Nanobody designs against a DUF503 domain-containing protein

The starting design was a nanobody (VHH): QVQLVETGGGLVQAGGSLRLSCAASGNSISNYDMGWYRQAPGKQRELVAAIYRKGYIKYADSVQGRFTISRDNAKNAVYLQMNSLTPEDTAVYFCNAAPPYGRLGDDSESYWGQGTQVTVSS

Its target was a DUF503 domain-containing protein from Proteinivoraceae, possibly a single domain of it: MKILYIELTIHIFECDNLKRKRNIANSMAAKLKNKFNVSVAQKHDKLLNSFILGLAMVSTEYKLLIKHKEIILNFLEQLEYPIEIVEIHSEII

Predicted complex (target, then binder):
């Protein structure tokens, strides 16, 4: 069994309150869970316009995890949130 | 695949200014995250400034307020305006380009230029 872990630091343009940040983060997490068989978690810092999104996927096949990393990142890029993905950390364990 | 060429480095007195240019070829950089890194002798390469494809800009604390990164997609170029230079800014400056799903600063997921020397004398 192999596990893909992806950790993203996300900046939200023109975001000045924590409720808007959490609403965007919750919406992104829901879309990920609806589209993919993934576990999703959020880590919020003190900044009003930034958060960390973590996701994990399990598979028996390493090549499928590599392929899904690209598909997931492309999916997130095509969503119409006012966000920038400013750090990407991933590994297959 | 993109090739990056830095220009505009040189010798300048403390308090002076320089403007670095990074010309890209082989592909349009409109979908790339772009950055400037620097490496002083005996030190690790460090991020100076990044401009992400959707417009987010990030600076190292040590250059915040003195340096300005910009991009010109029509000219396929990225710039670094460096003001109020100090001897601590002396380094080789590298342009870095990360394609979609690549990571700025990573040797396997991004492209580097050859670098341009900036020397700040006191």
């Amino acid at each position: 069994m192999k596990i893909l872990y992806i950790e993203l630091t996300i900046h939200i343009f023109e975001c000045d309150n924590l409720k808007r940040k959490r609403n965007i983060a919750n919406s992104m997490a829901a879309k990920l869970k609806n589209k993919f068989n993934v576990s999703v978690a959020q880590k919020h810092d003190k900044l009003l316009n930034s958060f960390i999104l973590g996701l994990a996927m399990v598979s028996t096949e390493y090549k499928l995890l590599i392929k899904h990393k690209e598909i997931i990142l492309n999916f997130l890029e095509q969503l119409e949130y006012p966000i920038e993905i400013v750090e990407i950390h991933s590994e297959i364990i | 695949q993109v090739q990056l060429v830095e220009t505009g480095g040189g010798l300048v007195q403390a308090g002076g200014s320089l403007r670095l240019s990074c010309a890209a070829s082989g592909n349009s950089i409109s979908n790339y995250d772009m950055g400037w890194y620097r490496q002083a002798p005996g030190k690790q390469r460090e991020l100076v400034a990044a401009i992400y494809r959707k417009g987010y800009i990030k600076y190292a604390d040590s250059v915040q307020g003195r340096f300005t990164i910009s991009r010109d997609n029509a000219k396929n170029a990225v710039y670094l305006q460096m003001n109020s230079l100090t001897p601590e800014d002396t380094a080789v400056y590298f342009c870095n380009a990360a394609p979609p799903y690549g990571r700025l600063g990573d040797d396997s997921e991004s492209y580097w230029g050859q670098g341009t020397q900036v020397t700040v004398s006191s």

All structures and binding effects here are computed predictions, not experimental findings. Numbering is sequential along each chain, not by an antibody scheme, and residues are the nanobody's unless marked as the target's.

CDR2 lay along a target strand, with Tyr52, Lys54, Gly55 and Tyr56 hydrogen bonding to the stretch from target Ile83 to Val86. Arg53 and Lys54 formed salt bridges with target Glu77, as did Lys58 with target Glu87. In CDR3, Tyr101 rested on a helix at target Leu73 and Asn74. In CDR1, Asp33 sat near the like charge of target Glu84.

1. R103L appeared to lower predicted affinity relative to the starting design. Arg103 in CDR3 had only grazed target Ile88 and His89, yet with leucine the nanobody could not be placed reliably. Such slight contacts did not explain the loss.

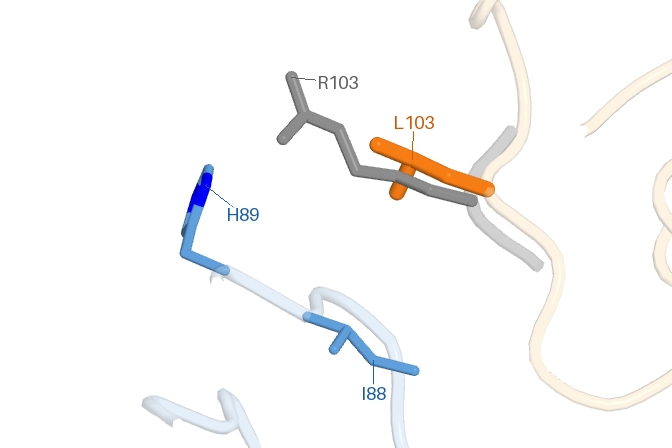
R103L beside target Ile88 and His89, with the old side chain gray, the new one orange and target residues blue. Each close-up shows one of several predicted models, with close polar atoms joined by dashes; the text follows the consensus of the predictions, so the two can differ.

2. The next mutation was Y52V. Relative to the starting design, predicted affinity was greatly lowered. Tyr52 had lain against target Glu84 and Val86 and hydrogen bonded to the latter's backbone. Valine, probably too short to do the same, gave no dependable binding mode.

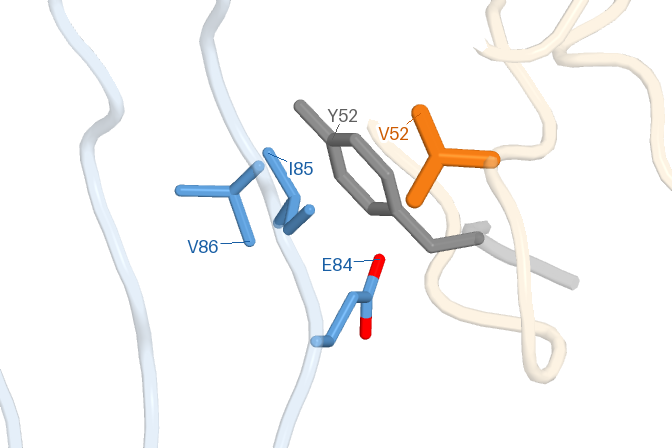
Y52V with target Glu84, Ile85 and Val86.

3. Predicted consequence of G55Y, P100V and G102V: much weaker binding, so the starting design stood. The Gly55 backbone had bonded to target Glu84, while Pro100 and Gly102 had no steady partners. The new complex was uncertain, and no single mutation could be blamed.

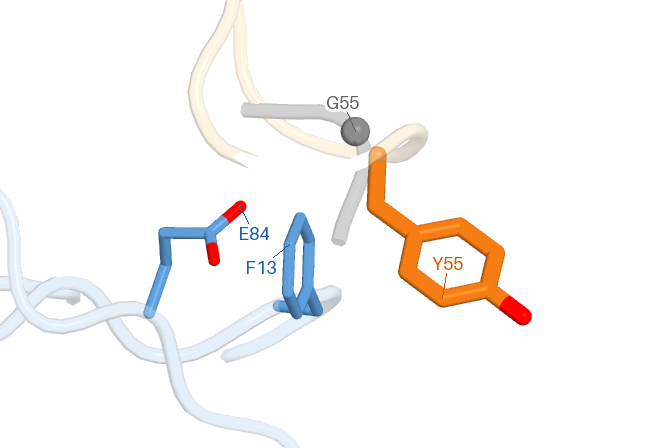
G55Y laid onto the earlier design's pose, near target Phe13 and Glu84.

4. D33S, G55Y and Y101W seemed to leave predicted affinity higher, and all three were carried forward. Ser33 made no steady contact but removed a negative charge near target Glu84. Tyr55 kept the backbone bond to that glutamate, nestled against target His11, Phe13, Ile83 and Glu84, and hydrogen bonded to the first two. Trp101 gave up a hydrogen bond to target Asn74 but extended its coverage of the helix to target Glu70. Elsewhere, Arg53 gained contacts with target Glu77 and Glu84, and Arg103 paired with target Glu87. Lys54 lost its salt bridge, and both it and Tyr56 came off target Phe13. Less repulsion and broader aromatic contact could both have helped.

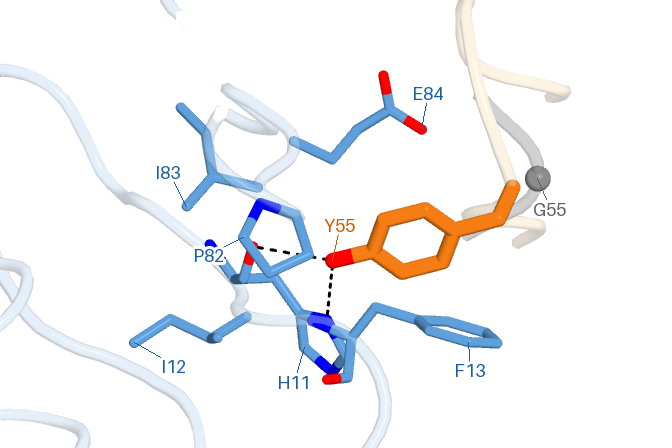
G55Y among target His11, Phe13, Ile83 and Glu84.

5. R53N and K54R came next. Relative to the best design so far, modelled affinity fell sharply, and no clear placement emerged. Arg53 had paired with target Glu77, and Lys54 had bonded to target Ile83 and Glu84. Losing the salt bridge was a plausible cause, though this design did not separate the mutations.

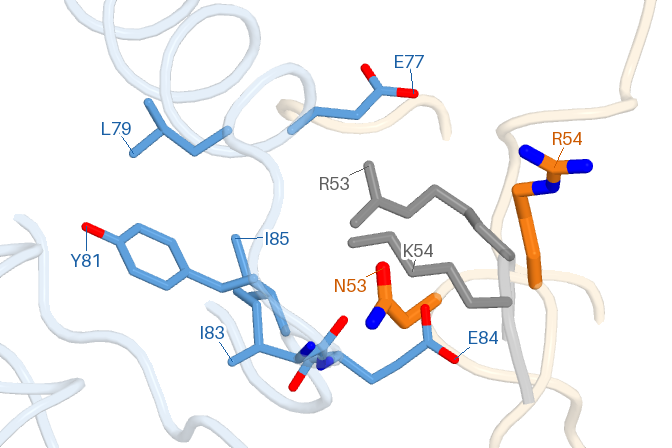
R53N and K54R laid onto the earlier pose, near target Glu77, Ile83 and Glu84.

6. Computed consequence of R103S and E109K: greatly weakened binding, with the orientation unresolved. Arg103 had formed a salt bridge with target Glu87, and Glu109 another with target Lys69. Neither replacement could supply the matching charge, and Lys109 may have repelled the target lysine.

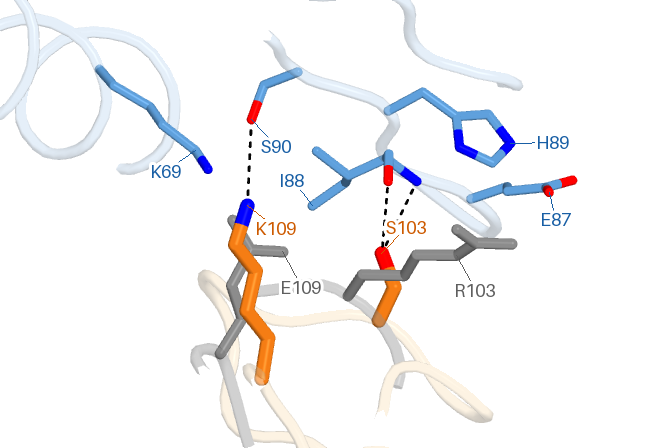
R103S and E109K with target Lys69, Glu87, Ile88 and His89.

7. It seemed that W101N left predicted affinity far lower. Trp101 had covered target Glu70, Leu73 and Asn74, and without it the docking was unreliable. A small polar amide presumably could not replace the broad indole face against this helix.

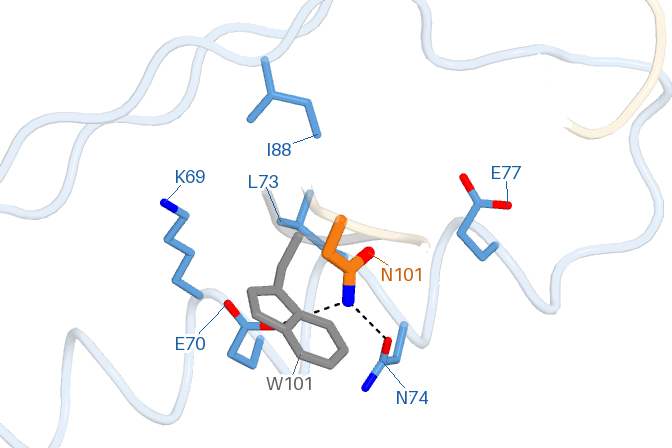
W101N with target Glu70, Leu73 and Asn74.

8. This design combined K54Y, Y55L and P100N. Expected affinity was far below that of the best design so far, and the complex was poorly defined. Lys54 had bonded to the backbone of target Ile83, Tyr55 had bonded to target His11 and Phe13, and Pro100 had leaned on target Glu77. Disturbing any of these could have mattered.

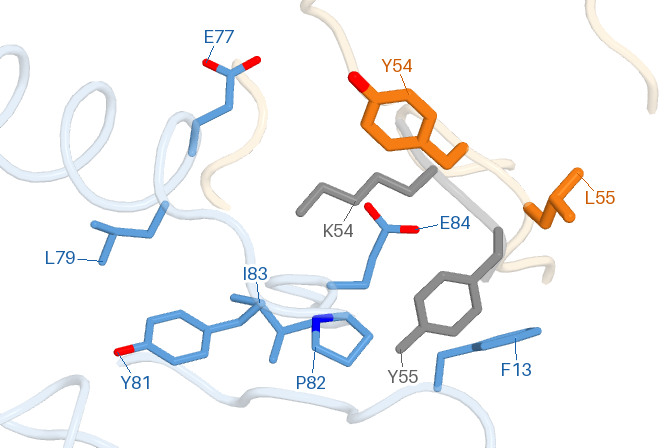
K54Y and Y55L laid onto the earlier pose, near target Phe13, Glu77, Ile83 and Glu84.

9. The modelled consequence of Y55I, Y56T and W101Y was much weaker binding, with no settled arrangement. Two CDR2 rings that had lain against target His11 and Glu84 were removed, and the ring on the target helix shrank. Tyr101 had been compatible with the starting pose, which cast more suspicion on the CDR2 mutations.

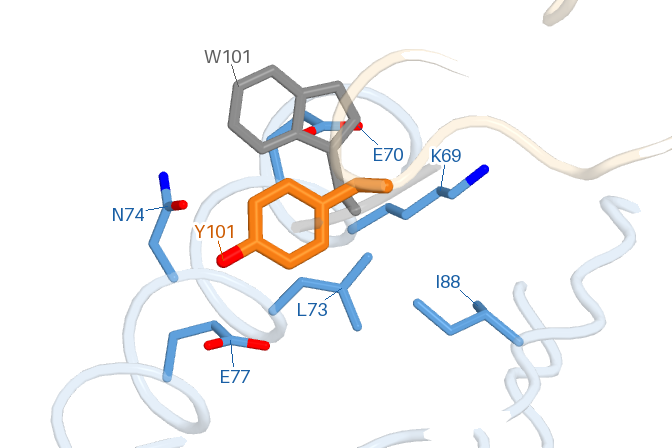
W101Y with target Glu70, Leu73 and Asn74.

10. Y52S and Y55R appeared to leave computed affinity far lower. The tyrosines had flanked target Glu84, with Tyr52 also on target Val86 and Tyr55 on target His11 and Phe13. Small serine and flexible, charged arginine likely reproduced little of that flat contact, and the fit became uncertain.

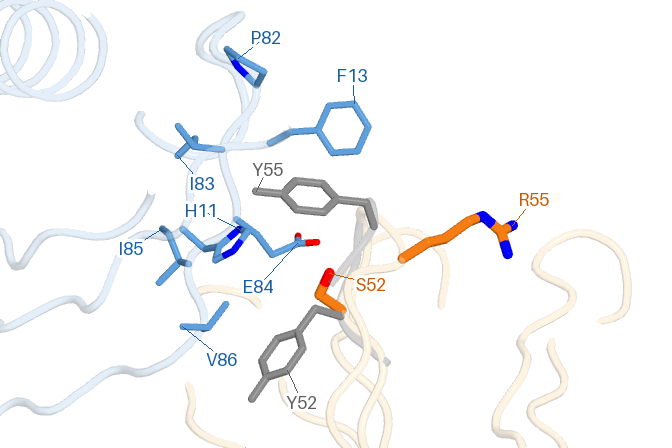
Y55R and Y52S laid onto the earlier pose, near target His11, Phe13, Glu84 and Val86.

11. K54R was then tried alone. Relative to the best design so far, predicted affinity was neither clearly raised nor lowered, and lysine stayed. Arg54 kept the contacts with target Ile83 and Glu84 and added bonds to the backbones of target Glu77, Leu79 and Tyr81, without evident benefit. This pointed to R53N as the damaging mutation in design 5.

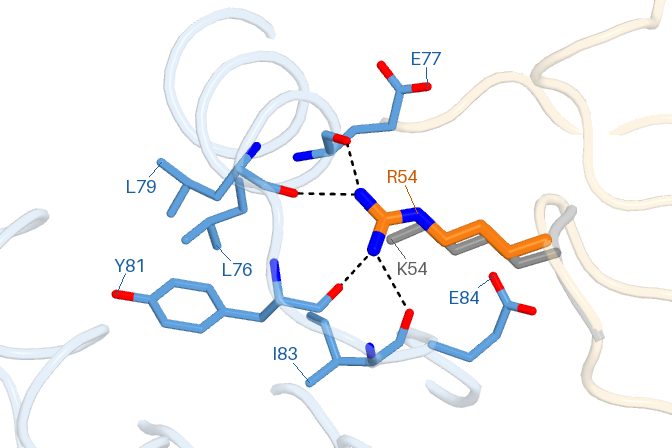
K54R among target Glu77, Leu79, Tyr81, Ile83 and Glu84.

12. Predicted consequence of Y55W, W101D and G102M: severely weakened binding, without a trustworthy pose. Trp55 lacked the tyrosine hydroxyl that probably bonded to target His11 and Phe13. Asp101 swapped a large ring for a negative charge near target Glu70, and Met102 added bulk where glycine had brushed target Ile88. Design 7 suggested that losing Trp101 could have been enough.

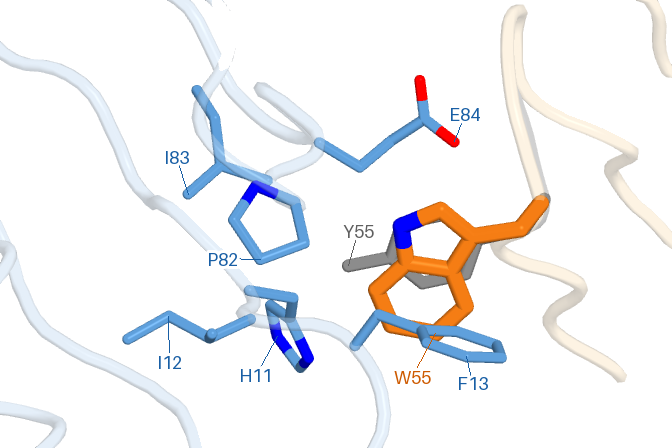
Y55W among target His11, Phe13, Ile83 and Glu84.

13. It seemed that N31H and P100V left predicted affinity much higher, and both were carried forward. Asn31 had skimmed target Glu77, and His31 had no steady partner. Val100 kept proline's contact with target Glu77 and also reached target Leu73, while Lys54 gained a bond to the backbone of target Glu77. The added hydrophobic contact made valine the likelier contributor, but neither mutation was tested alone.

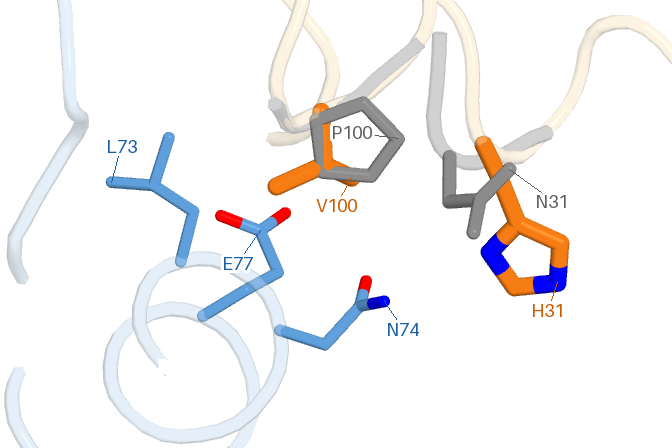
P100V and N31H with target Leu73, Asn74 and Glu77.

14. Next came G102V. Relative to the best design so far, modelled affinity was raised, and the mutation was kept. Like glycine, Val102 made only glancing contact with target Ile88, but Val100 now also met target Asn74. The branched residue may have stiffened CDR3 in a shape suited to the helix.

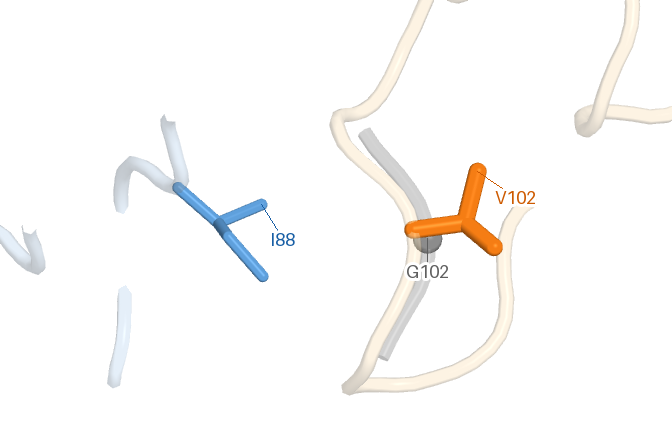
G102V beside target Ile88.

15. Expected consequence of K54N: much weaker binding, with the nanobody's position in doubt. Lys54 had bonded to the backbones of target Glu77 and Ile83 and lain against target Glu84. Since arginine had been tolerated, this site probably needed a long, positive side chain to reach the carbonyls.

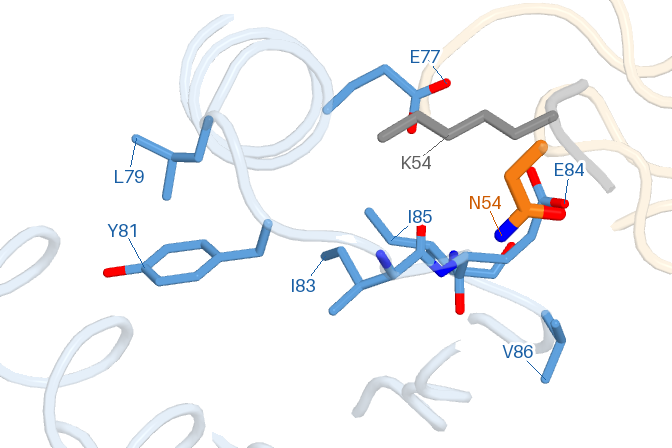
K54N laid onto the earlier pose, near target Glu77, Ile83 and Glu84.

16. R53N and R103F appeared to leave predicted affinity far lower, and no convincing complex formed. Arg53 had by now bridged target Glu77 and Glu84 and bonded to the backbone of target Ile85, whereas Arg103 only brushed target Ile88 and His89. Losing the Arg53 network was the readier explanation, although replacing Arg103 had also hurt in design 1.

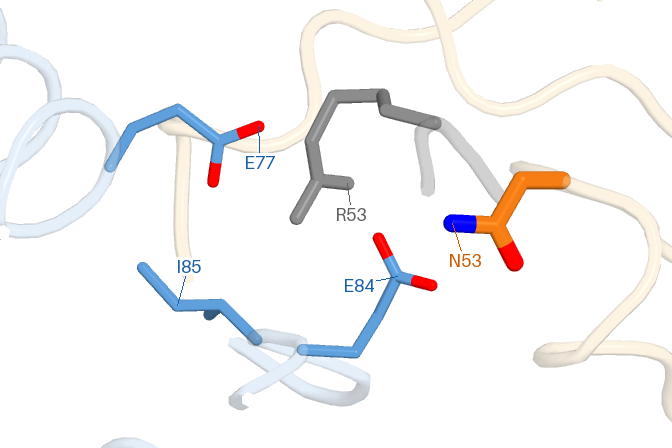
R53N laid onto the earlier pose, near target Glu77, Glu84 and Ile85.

17. This design carried R53Y, Y55F and Y56P. Against the best design so far, computed affinity dropped steeply, and the placement was unclear. The mutations removed the charge facing target Glu77 and Glu84, the hydroxyl near target His11, and a ring lying on target Val86. Proline also lacks the amide hydrogen that Tyr56 may have donated to target Glu84. These effects could not be separated.

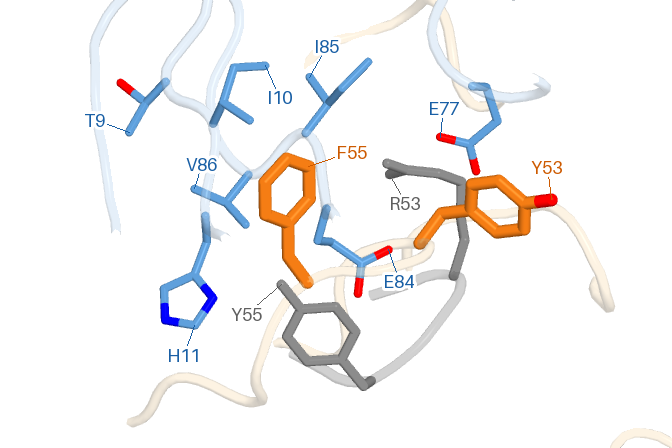
Y55F and R53Y laid onto the earlier pose, near target His11, Glu77 and Glu84.

18. Modelled consequence of Y56K and W101F: greatly weakened binding, with no reliable geometry. Tyr56 had covered target His11, Glu84 and Val86, and Trp101 had covered target Glu70, Leu73 and Asn74. Lysine has no ring and phenylalanine a smaller one than tryptophan, so either patch may have lost contact.

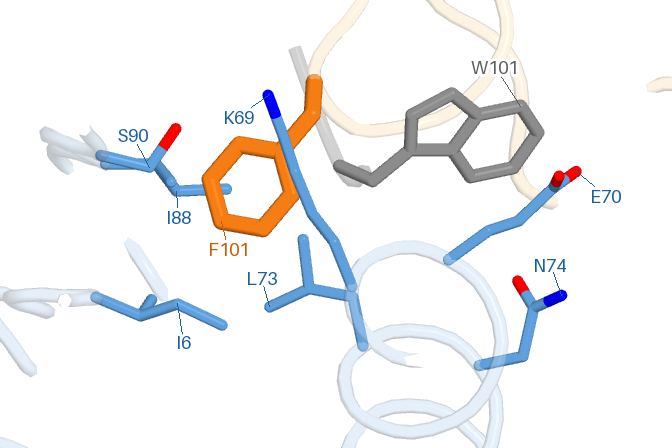
W101F with target Glu70, Leu73 and Asn74.

The best overall was design 14, carrying N31H, D33S, G55Y, P100V, Y101W and G102V: QVQLVETGGGLVQAGGSLRLSCAASGNSISHYSMGWYRQAPGKQRELVAAIYRKYYIKYADSVQGRFTISRDNAKNAVYLQMNSLTPEDTAVYFCNAAPVWVRLGDDSESYWGQGTQVTVSS

Its interface was confidently modelled, and its predicted binding was far better than at the start. It contained all three mutations of design 3, so their effect apparently depended on the residues at one or more of positions 31, 33 and 101.

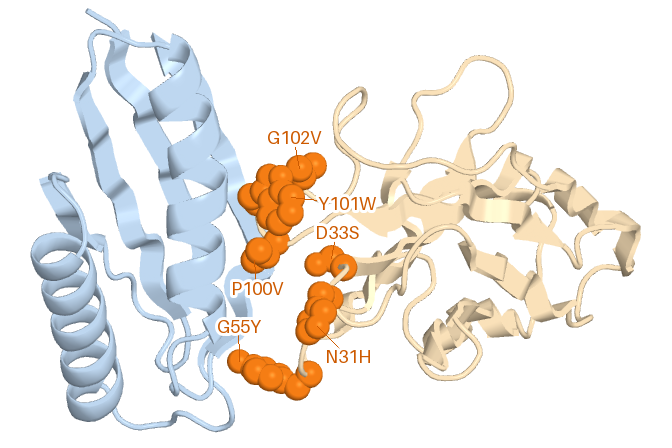
The whole final complex, with the target pale blue, the binder pale orange and side chains that differ from the start as orange spheres.

The predictions favored a binder that held both the target strand around Glu84 and the target helix around Leu73. In CDR2, that meant tyrosines at 52, 55 and 56 to cover target His11, Phe13, Glu84 and Val86, arginine at 53 to pair with target Glu77 and Glu84, and lysine or arginine at 54 to reach the target backbone. In CDR3, it meant valine at 100 and tryptophan at 101 against the helix, with valine at 102 beside them. Arg103 was best retained despite its sparse contacts, and so, on less direct evidence, was Glu109 opposite target Lys69. The predictions disfavored short side chains at 52, 54 and 101 and, in combined mutations, loss of the positive charge at 53 or the tyrosines at 55 and 56. An acidic residue at 33, near target Glu84, was probably also best avoided, though its removal was never tested alone.